Scientist: The surface our antibody Fv is to cover is mostly helical, with hydrophobic side chains lying among charged ones. It belongs to the flagellar biosynthesis regulatory protein FlaF from Liberibacter.

The target sequence, possibly one domain of the protein, is: MRQYYHETIQESSIECRKREHWILDRSISLLSIAHKSLPNSKQAVEALFYTSRVWVVFIQDLVSEDNHLPQEVKLNLISIGLWVLKECERIRRNKSNSYQDIIDVISIVRDGLK

The starting antibody is: VH: QVQLQESGPGLVKPSQTLSLTCSFSGFKLDDETDGVGWIRQPSGKGLEWLAYIESEDDTEYNPSLKSRLTISKDTSKNQVSLKITSVTAADTAVYFCARDEFFFFDYWGQGTLVTVSS VL: DIQMTQSTSSLSASVGDRVTITCRASQRIGIFVAWYQQKPGKAVKLLIYYAFLLGSGVPSRFSGSGSGTDYTLTISSLQQEDFATYFCQQYFGLPPTFGQGTKLEIK

Co-folded model of the target and the binder:
Amino acid sequence: MRQYYHETIQESSIECRKREHWILDRSISLLSIAHKSLPNSKQAVEALFYTSRVWVVFIQDLVSEDNHLPQEVKLNLISIGLWVLKECERIRRNKSNSYQDIIDVISIVRDGLK
Amino acid sequence: QVQLQESGPGLVKPSQTLSLTCSFSGFKLDDETDGVGWIRQPSGKGLEWLAYIESEDDTEYNPSLKSRLTISKDTSKNQVSLKITSVTAADTAVYFCARDEFFFFDYWGQGTLVTVSS
Amino acid sequence: DIQMTQSTSSLSASVGDRVTITCRASQRIGIFVAWYQQKPGKAVKLLIYYAFLLGSGVPSRFSGSGSGTDYTLTISSLQQEDFATYFCQQYFGLPPTFGQGTKLEIK
């Protein structure tokens, strides 16, 4: 299965930033629905897997030598991404229910893509 | 620097309880992000996950071995212990402890051999 | 339990070769794959986590790929220190399980 986010990032235009914003919006929407759903529901599984895949692709891009963002910004975003991945795993294993914390963090990152 | 070291009895007789200790440094089990797991490897064979413990005494056990396993921690000593009851020759293996990031393991000890023999 | 199968138990290669080691899961496991390197007398080393991400201090010649059920570890230009046994691991389900290992030997 090809990564949806990776295929979207390969476009090199202002449209790529719009798609990144849309991808993060979709993650927030899925997480919001999952927050109102039962643990291990179909909605929770979908939201957590989608969000995890998005952030793996983000981190992979951030560590690439071709990524020209300032180093401090890269390190901060990588740290955020690793936190998001770990929290998604904690929720999936019923060790946390911190959906709103994840949504808040992703919203900050999304809003920075304008 | 993250380091882990296993210690164990070397030789255990069948039907006895095997006790293992993991001593670690460079991290603590007093936050929710870090855990310690145990993995074993019989001679010439693959790796088998045994158990996991994290900062809030959350534990997980391999379901096939759960009735024989007990994992515990002593946070003041930076130690985690594993007990395996009613051992047989099938429990002969190298035993590793490792820092557990929700079931993948980023730092490992060198392992300690335990032989179960009459 | 989810089985991880490394169909090749041993692989011979020379320094400078591009090497690919494969792993198949008995069900879909998404990105929840790690790769490890084991050498006799040494601690096991994490190479790859979340199928794609390099572990701390891991050289860039190592990379991971795959999705669904089929995963690969690639070493783009083999070095002398890379002769070792390589294991895949899934952590999608409980218990986490490992492949049988692929030993990479000097040709």
């Amino acid at each position: 299965m090809r990564q949806y986010y990776h295929e979207t990032i390969q476009e090199s235009s202002i449209e790529c930033r719009k798609r990144e914003h849309w991808i993060l919006d979709r993650s927030i929407s899925l997480l919001s629905i999952a927050h109102k759903s039962l643990p291990n529901s179909k909605q929770a599984v979908e939201a957590l897997f989608y969000t995890s895949r998005v952030w793996v692709v983000f981190i992979q891009d951030l560590v690439s030598e071709d990524n020209h963002l300032p180093q401090e910004v890269k390190l901060n975003l990588i740290s955020i991404g690793l936190w998001v991945l770990k929290e998604c795993e904690r929720i999936r294993r019923n060790k946390s229910n911190s959906y709103q914390d994840i949504i808040d963090v992703i919203s900050i990152v999304r809003d920075g893509l304008k | 620097q993250v380091q882990l070291q296993e210690s164990g009895p070397g030789l255990v007789k069948p039907s006895q309880t095997l006790s293992l200790t993991c001593s670690f440094s460079g991290f603590k089990l007093d936050d929710e992000t870090d855990g310690v797991g145990w993995i074993r490897q019989p001679s010439g064979k693959g790796l088998e996950w045994l158990a996991y413990i994290e900062s809030e005494d959350d534990t997980e056990y391999n379901p096939s071995l759960k009735s024989r396993l007990t994992i515990s921690k002593d946070t003041s000593k930076n130690q985690v212990s594993l007990k395996i009851t009613s051992v047989t020759a099938a429990d002969t293996a190298v035993y590793f402890c490792a820092r557990d990031e929700f079931f993948f393991f980023d730092y490992w000890g060198q392992g300690t051999l335990v032989t179960v023999s009459s | 339990d989810i089985q991880m199968t490394q169909s090749t138990s041993s692989l011979s290669a020379s320094v400078g070769d591009r090497v690919t080691i494969t792993c198949r899961a008995s069900q879909r496991i998404g990105i929840f794959v790690a790769w490890y390197q084991q050498k006799p007398g040494k601690a096991v080393k994490l190479l790859i986590y979340y199928a794609f991400l390099l572990g701390s201090g891991v050289p860039s010649r190592f990379s991971g790929s795959g999705s669904g059920t089929d995963y690969t570890l690639t070493i783009s230009s083999l070095q002398q220190e890379d002769f070792a046994t390589y294991f895949c691991q899934q952590y999608f389900g409980l218990p986490p399980t490992f492949g049988q290992g692929t030993k990479l030997e000097i040709k």

Numbering runs sequentially along each chain, not by an antibody scheme. How should I read the results?

Colleague: All structures and outcomes here are computed, not measured, and real binding may differ.

Scientist: The first step pairs light-chain Phe32Trp and Leu53Phe. What do the old residues touch, and what happens?

Colleague: The starting antibody has no reliable placement on FlaF, so their contacts are unknown. The variant ranks worse, and the start remains the current lead. Its placement is uncertain too, so contacts cannot explain the result.

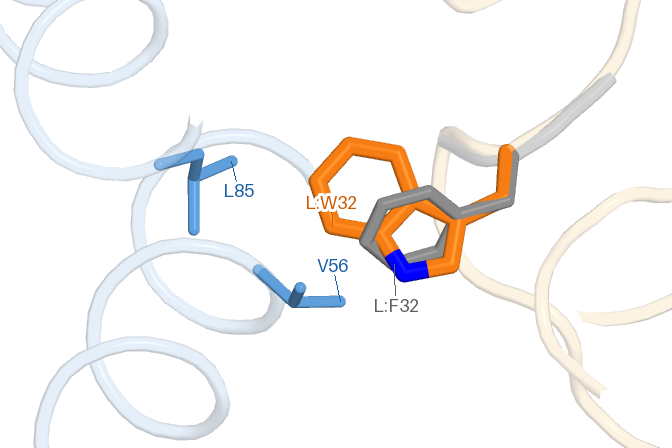
Light-chain Phe32Trp near target Val56 and Leu85, with the old binder laid onto the new pose, the old side chain gray, the new one orange and target residues blue. In every panel, a dashed line is a polar contact in that particular model; the text goes by what most predictions agree on, which may be fewer bonds.

Scientist: What about heavy-chain Glu56Asp with light-chain Tyr91Asp?

Colleague: Again the old contacts are unknown. This pair ranks better and becomes the current lead, now with a defined pose. Light-chain Asp91, in CDR-L3, forms a salt bridge with target Arg93 and a backbone hydrogen bond with Arg92, despite lying near the target's negative Glu89. Heavy-chain Asp56 makes no lasting contact, so the salt bridge is the likelier explanation, though the swaps are not separated.

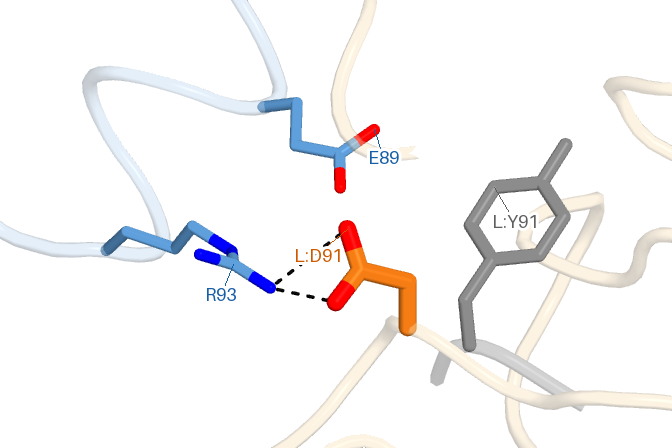
Light-chain Tyr91Asp with target Glu89 and Arg93.

Scientist: How do heavy-chain Tyr52Thr and Glu60Lys fare with light-chain Tyr50Phe?

Colleague: Heavy-chain Tyr52 hydrogen-bonds to target Arg93, heavy-chain Glu60 grazes target Lys95, and light-chain Tyr50 rests on target Leu85. The modelled interaction gets much weaker, and the swaps are dropped. No dependable pose remains. Losing two aromatic hydroxyls could matter, as could putting a positive charge near Lys95.

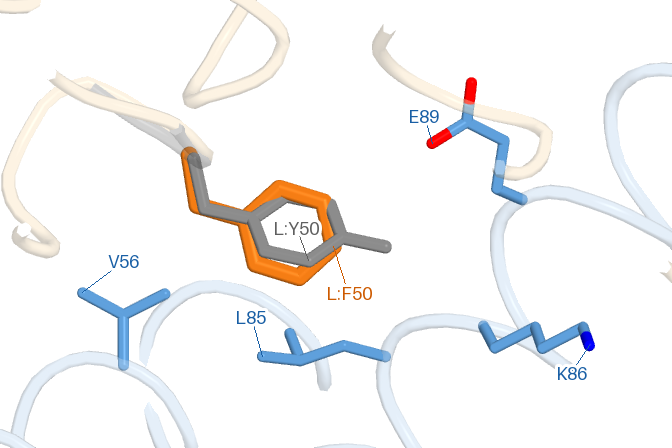
Light-chain Tyr50Phe laid onto the earlier pose, with target Val56, Leu85, Lys86 and Glu89.

Scientist: And light-chain Ile31Tyr with Phe92Glu?

Colleague: Ile31 nestles against target Ser52, Arg53 and Val56, while Phe92 lies against target Arg92 and shares a backbone hydrogen bond with it. The variant ranks far worse, so the current lead stays. The antibody can no longer be placed with confidence. Tyrosine may be too bulky for that spot, or glutamate may add unwelcome charge in the region of target Glu89.

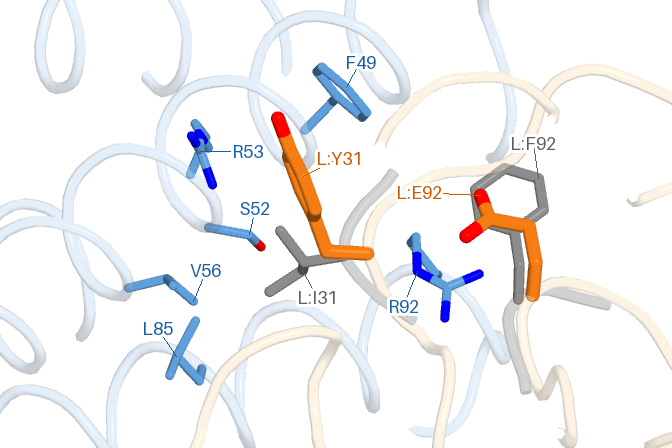
Light-chain Ile31Tyr and Phe92Glu laid onto the earlier pose, with target Phe49, Ser52, Arg53, Val56 and Arg92.

Scientist: Next come heavy-chain Asp58Ser and Glu60Leu, plus light-chain Gly30Tyr. What follows?

Colleague: In CDR-H2, Asp58 forms a salt bridge with target Lys95, which Glu60 only brushes. Light-chain Gly30 just reaches target Phe49. This set underperforms badly in silico and is discarded. The pose becomes uncertain, perhaps because two acids vanish from around Lys95, although the added tyrosine may also hurt.

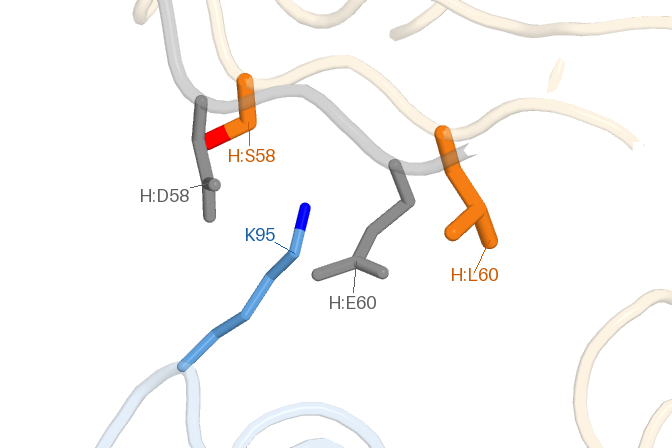
Heavy-chain Asp58Ser and Glu60Leu beside target Lys95.

Scientist: What does light-chain Ile31Asp do together with Asp91Tyr?

Colleague: Ile31 contacts target Ser52, Arg53 and Val56, and Asp91 bonds to target Arg92 and Arg93. The result ranks far worse and is not kept. It has no trustworthy pose. Restoring tyrosine removes the acid paired with Arg93, and aspartate is a poor substitute for isoleucine's nonpolar surface, so either could be responsible.

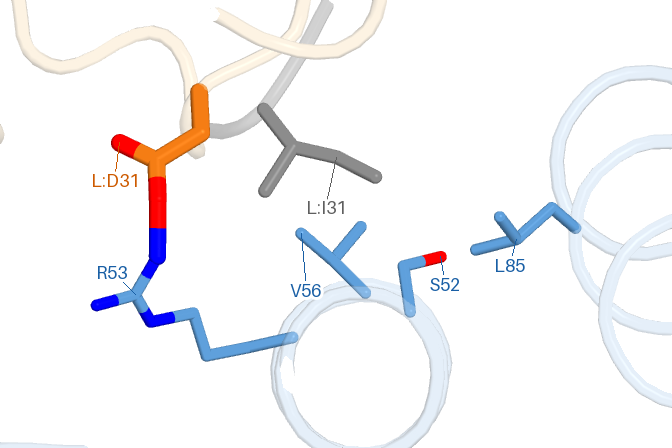
Light-chain Ile31Asp among target Ser52, Arg53, Val56 and Leu85.

Scientist: What about light-chain Phe32Tyr alone?

Colleague: This CDR-L1 ring lies against target Glu89 and Arg92. With the swap, the modelled interaction gets much stronger, giving a new current lead. Tyr32 keeps both contacts and adds target Phe49. The hydroxyl probably extends the ring's reach and suits its partly polar surroundings. The earlier tryptophan is bulkier, but it comes with another swap in a different background.

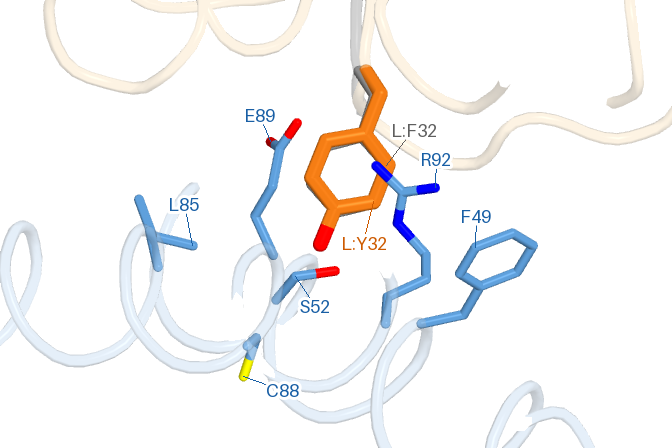
Light-chain Phe32Tyr with target Phe49, Leu85, Glu89 and Arg92.

Scientist: Then heavy-chain Tyr52Trp and Phe102Ile, with light-chain Leu53Phe?

Colleague: Heavy-chain Tyr52 now hydrogen-bonds to target Lys95, and Phe102, in CDR-H3, covers target Leu82 and Lys86. Light-chain Leu53 touches target Ile59. The trio ranks far worse, leaving the current lead in place. With no settled pose, I can only suggest that the larger rings crowd the interface or that isoleucine covers too little surface.

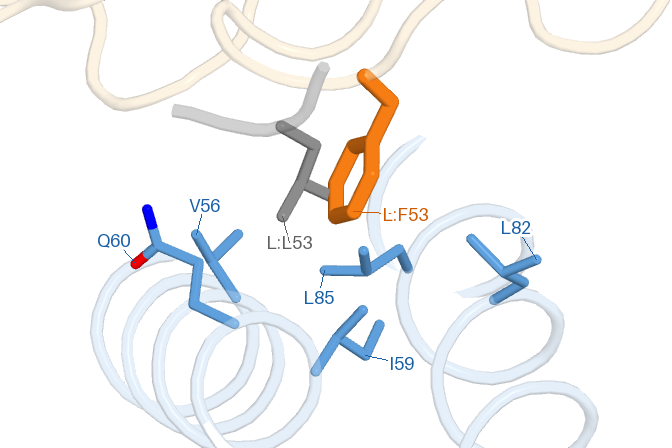
Light-chain Leu53Phe near target Val56, Ile59 and Gln60.

Scientist: How about Gly30Asp, Phe52Ile and Asp91Glu, all light-chain?

Colleague: Gly30 skims target Phe49, and Phe52 leans on target Arg53, Val56 and Gln60. Asp91 bonds to target Arg92 and Arg93 but sits near Glu89. This variant outperforms the current lead in silico and replaces it.

Asp30 gains a salt bridge with target Arg53, while Ile52 keeps the Val56 and Gln60 contacts. Glu91 retains the Arg93 salt bridge and the Arg92 backbone bond, and is no longer close to Glu89. Better charge pairing plausibly explains the gain, though no single swap can claim it, and heavy-chain Glu32 now approaches the like-charged target Glu87.

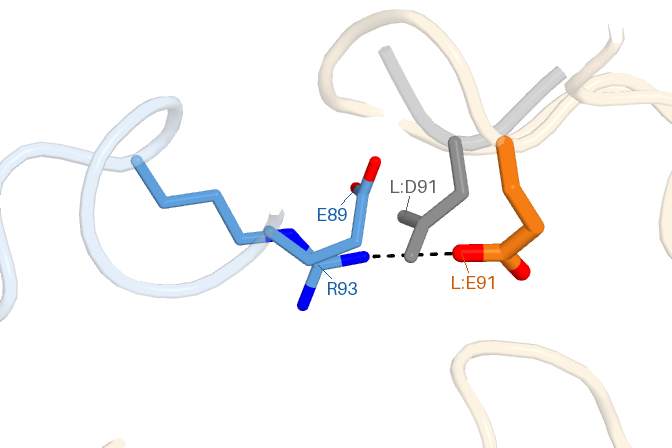
Light-chain Asp91Glu with target Glu89 and Arg93.

Scientist: What comes of heavy-chain Phe103Glu with light-chain Asp30Thr and Leu53Trp?

Colleague: Phe103 lies over target Glu89 and Arg93, Asp30 pairs with target Arg53, and Leu53 meets target Val56, Ile59 and Gln60. The modelled interaction weakens sharply, so none is carried forward. The placement turns unreliable. An acid facing Glu89, a lost salt bridge and an oversized ring are all possible causes.

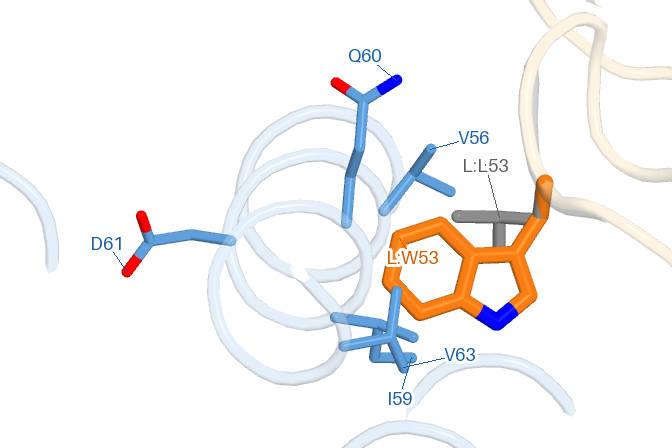
Light-chain Leu53Trp laid onto the earlier pose, with target Val56, Ile59 and Gln60.

Scientist: And light-chain Tyr50Glu with Ile52Leu?

Colleague: Both CDR-L2 residues touch target Val56, with Tyr50 also reaching target Leu85 and Ile52 target Gln60. The pair ranks far worse and is set aside. No clear pose emerges. I suspect the charge placed on a hydrophobic patch more than the conservative leucine, but neither is isolated.

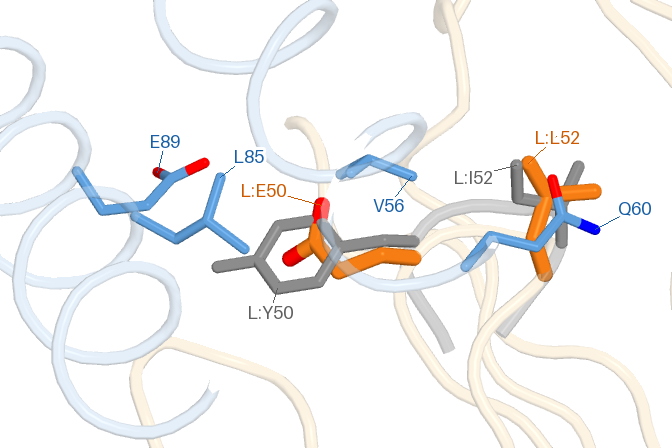
Light-chain Tyr50Glu and Ile52Leu with target Val56, Gln60, Leu85 and Glu89.

Scientist: This step combines heavy-chain Asp30Thr with light-chain Asp30Tyr and Glu91Asp. How does it compare?

Colleague: Heavy-chain Asp30 has no stable partner, whereas light-chain Asp30 and Glu91 form salt bridges with target Arg53 and Arg93, respectively. The variant underperforms by a wide margin in silico, and the current lead holds. Heavy-chain Thr30 also lacks a partner. Light-chain Tyr30 touches target Phe49, and light-chain Asp91 makes backbone bonds but lies near target Glu89 again. Both salt bridges disappear, as does the bond from heavy-chain Tyr52 to target Lys95, which together probably explain the drop.

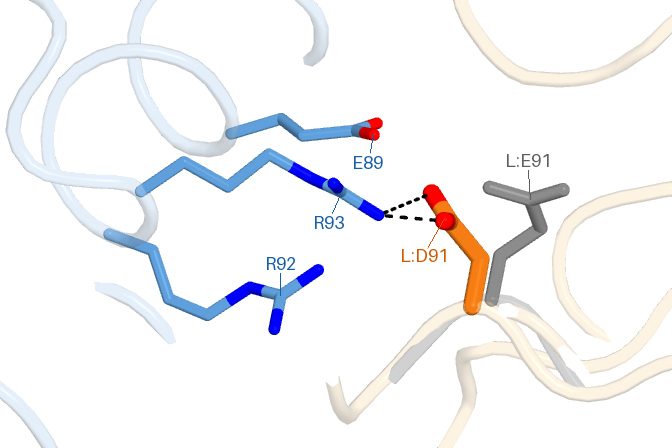
Light-chain Glu91Asp with target Glu89, Arg92 and Arg93.

Scientist: What does light-chain Asp30Tyr do by itself?

Colleague: It replaces the acid paired with target Arg53, ranks worse and is not kept. Tyr30 settles against target Phe49, as does light-chain Ile31, while light-chain Tyr32 and Phe92 lose touch with that ring. Heavy-chain Glu60 gains a salt bridge to target Lys95, but apparently this does not repay the losses. The smaller drop suggests that the previous step's other swaps add harm there.

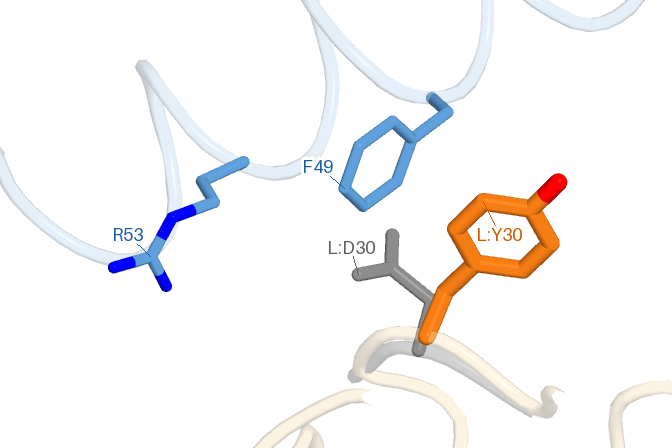
Light-chain Asp30Tyr with target Phe49 and Arg53.

Scientist: And heavy-chain Glu32Lys?

Colleague: Glu32, in CDR-H1, sits near target Glu87, negative beside negative. The ranking is about the same, so the current lead stays. Lys32 finds no steady partner, and heavy-chain Glu54 loses its salt bridge with target Lys95. That loss may offset the relief, or the repulsion may simply matter little.

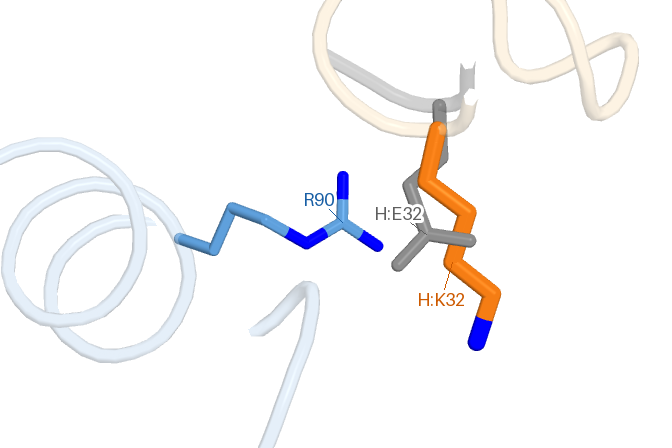
Heavy-chain Glu32Lys near target Arg90.

Scientist: How about heavy-chain Asp100Leu with light-chain Phe92Ser?

Colleague: Asp100 makes no consistent target contact. Phe92 touches target Phe49 and shares a backbone hydrogen bond with Arg92. The modelled interaction is essentially unchanged, and the pair is not adopted. Leu100 finds no partner either, while Ser92 keeps the backbone bond, suggesting the ring is dispensable here. Elsewhere, light-chain Tyr50 gains a hydrogen bond to target Glu89 and heavy-chain Thr33 lets go of target Lys86, changes that may cancel.

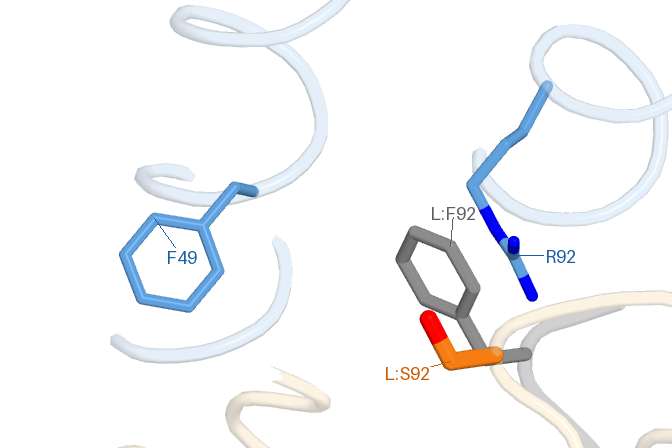
Light-chain Phe92Ser with target Phe49 and Arg92.

Scientist: And heavy-chain Phe103Ser with light-chain Ile52Val?

Colleague: Phe103 rests on target Glu89 and Arg93, and Ile52 on target Val56 and Gln60. The variant ranks roughly level with the current lead, which is retained. Ser103 has no lasting contact and Val52 keeps only Gln60, so the lost packing seems to contribute little.

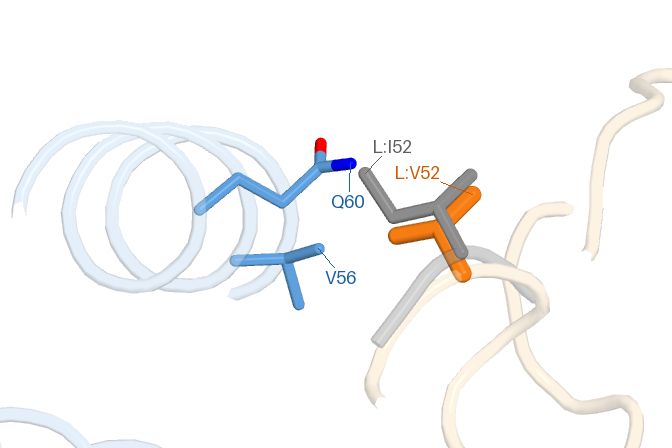
Light-chain Ile52Val with target Val56 and Gln60.

Scientist: Where does that leave the design?

Colleague: The best overall comes from the ninth step. It carries heavy-chain Glu56Asp and light-chain Gly30Asp, Phe32Tyr, Phe52Ile and Tyr91Glu, ranks far better than the start, and has a confidently predicted interface.

Its sequence is: VH: QVQLQESGPGLVKPSQTLSLTCSFSGFKLDDETDGVGWIRQPSGKGLEWLAYIESDDDTEYNPSLKSRLTISKDTSKNQVSLKITSVTAADTAVYFCARDEFFFFDYWGQGTLVTVSS VL: DIQMTQSTSSLSASVGDRVTITCRASQRIDIYVAWYQQKPGKAVKLLIYYAILLGSGVPSRFSGSGSGTDYTLTISSLQQEDFATYFCQQEFGLPPTFGQGTKLEIK

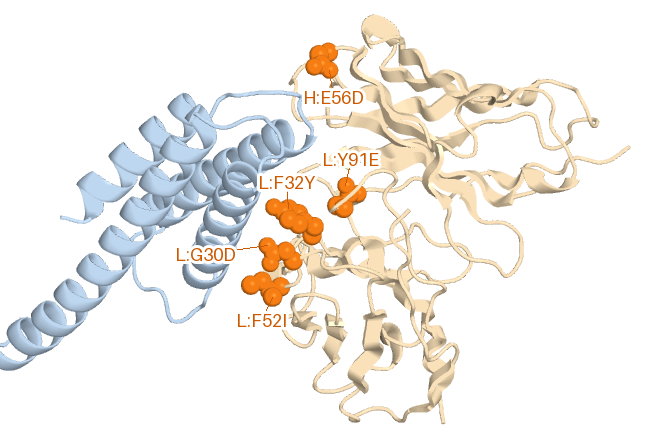
The whole final complex, with the target pale blue, the binder pale orange and side chains that differ from the start as orange spheres.

Scientist: So what does this target want from a binder?

Colleague: The predictions favor acids facing its basic residues: light-chain Asp30 for Arg53, light-chain Glu91 for Arg93, heavy-chain Glu54 and Asp58 for Lys95, and heavy-chain Glu101 for Lys86. They also favor light-chain Tyr32 against target Phe49, Glu89 and Arg92. Single swaps support light-chain Asp30 and Tyr32; the rest is inferred from contacts or combined swaps.

The packing positions suit uncharged side chains: aromatic at light-chain 50 and heavy-chain 102, and aliphatic at light-chain 31, 52 and 53. Heavy-chain Thr33 and Tyr52 add hydrogen bonds, while light-chain 92 and heavy-chain 103 appear to tolerate serine.

The predictions argue against giving up the arginine salt bridges and, more tentatively, against large rings at light-chain 31 or 53 and acids facing target Val56 and Leu85 or crowding Glu89.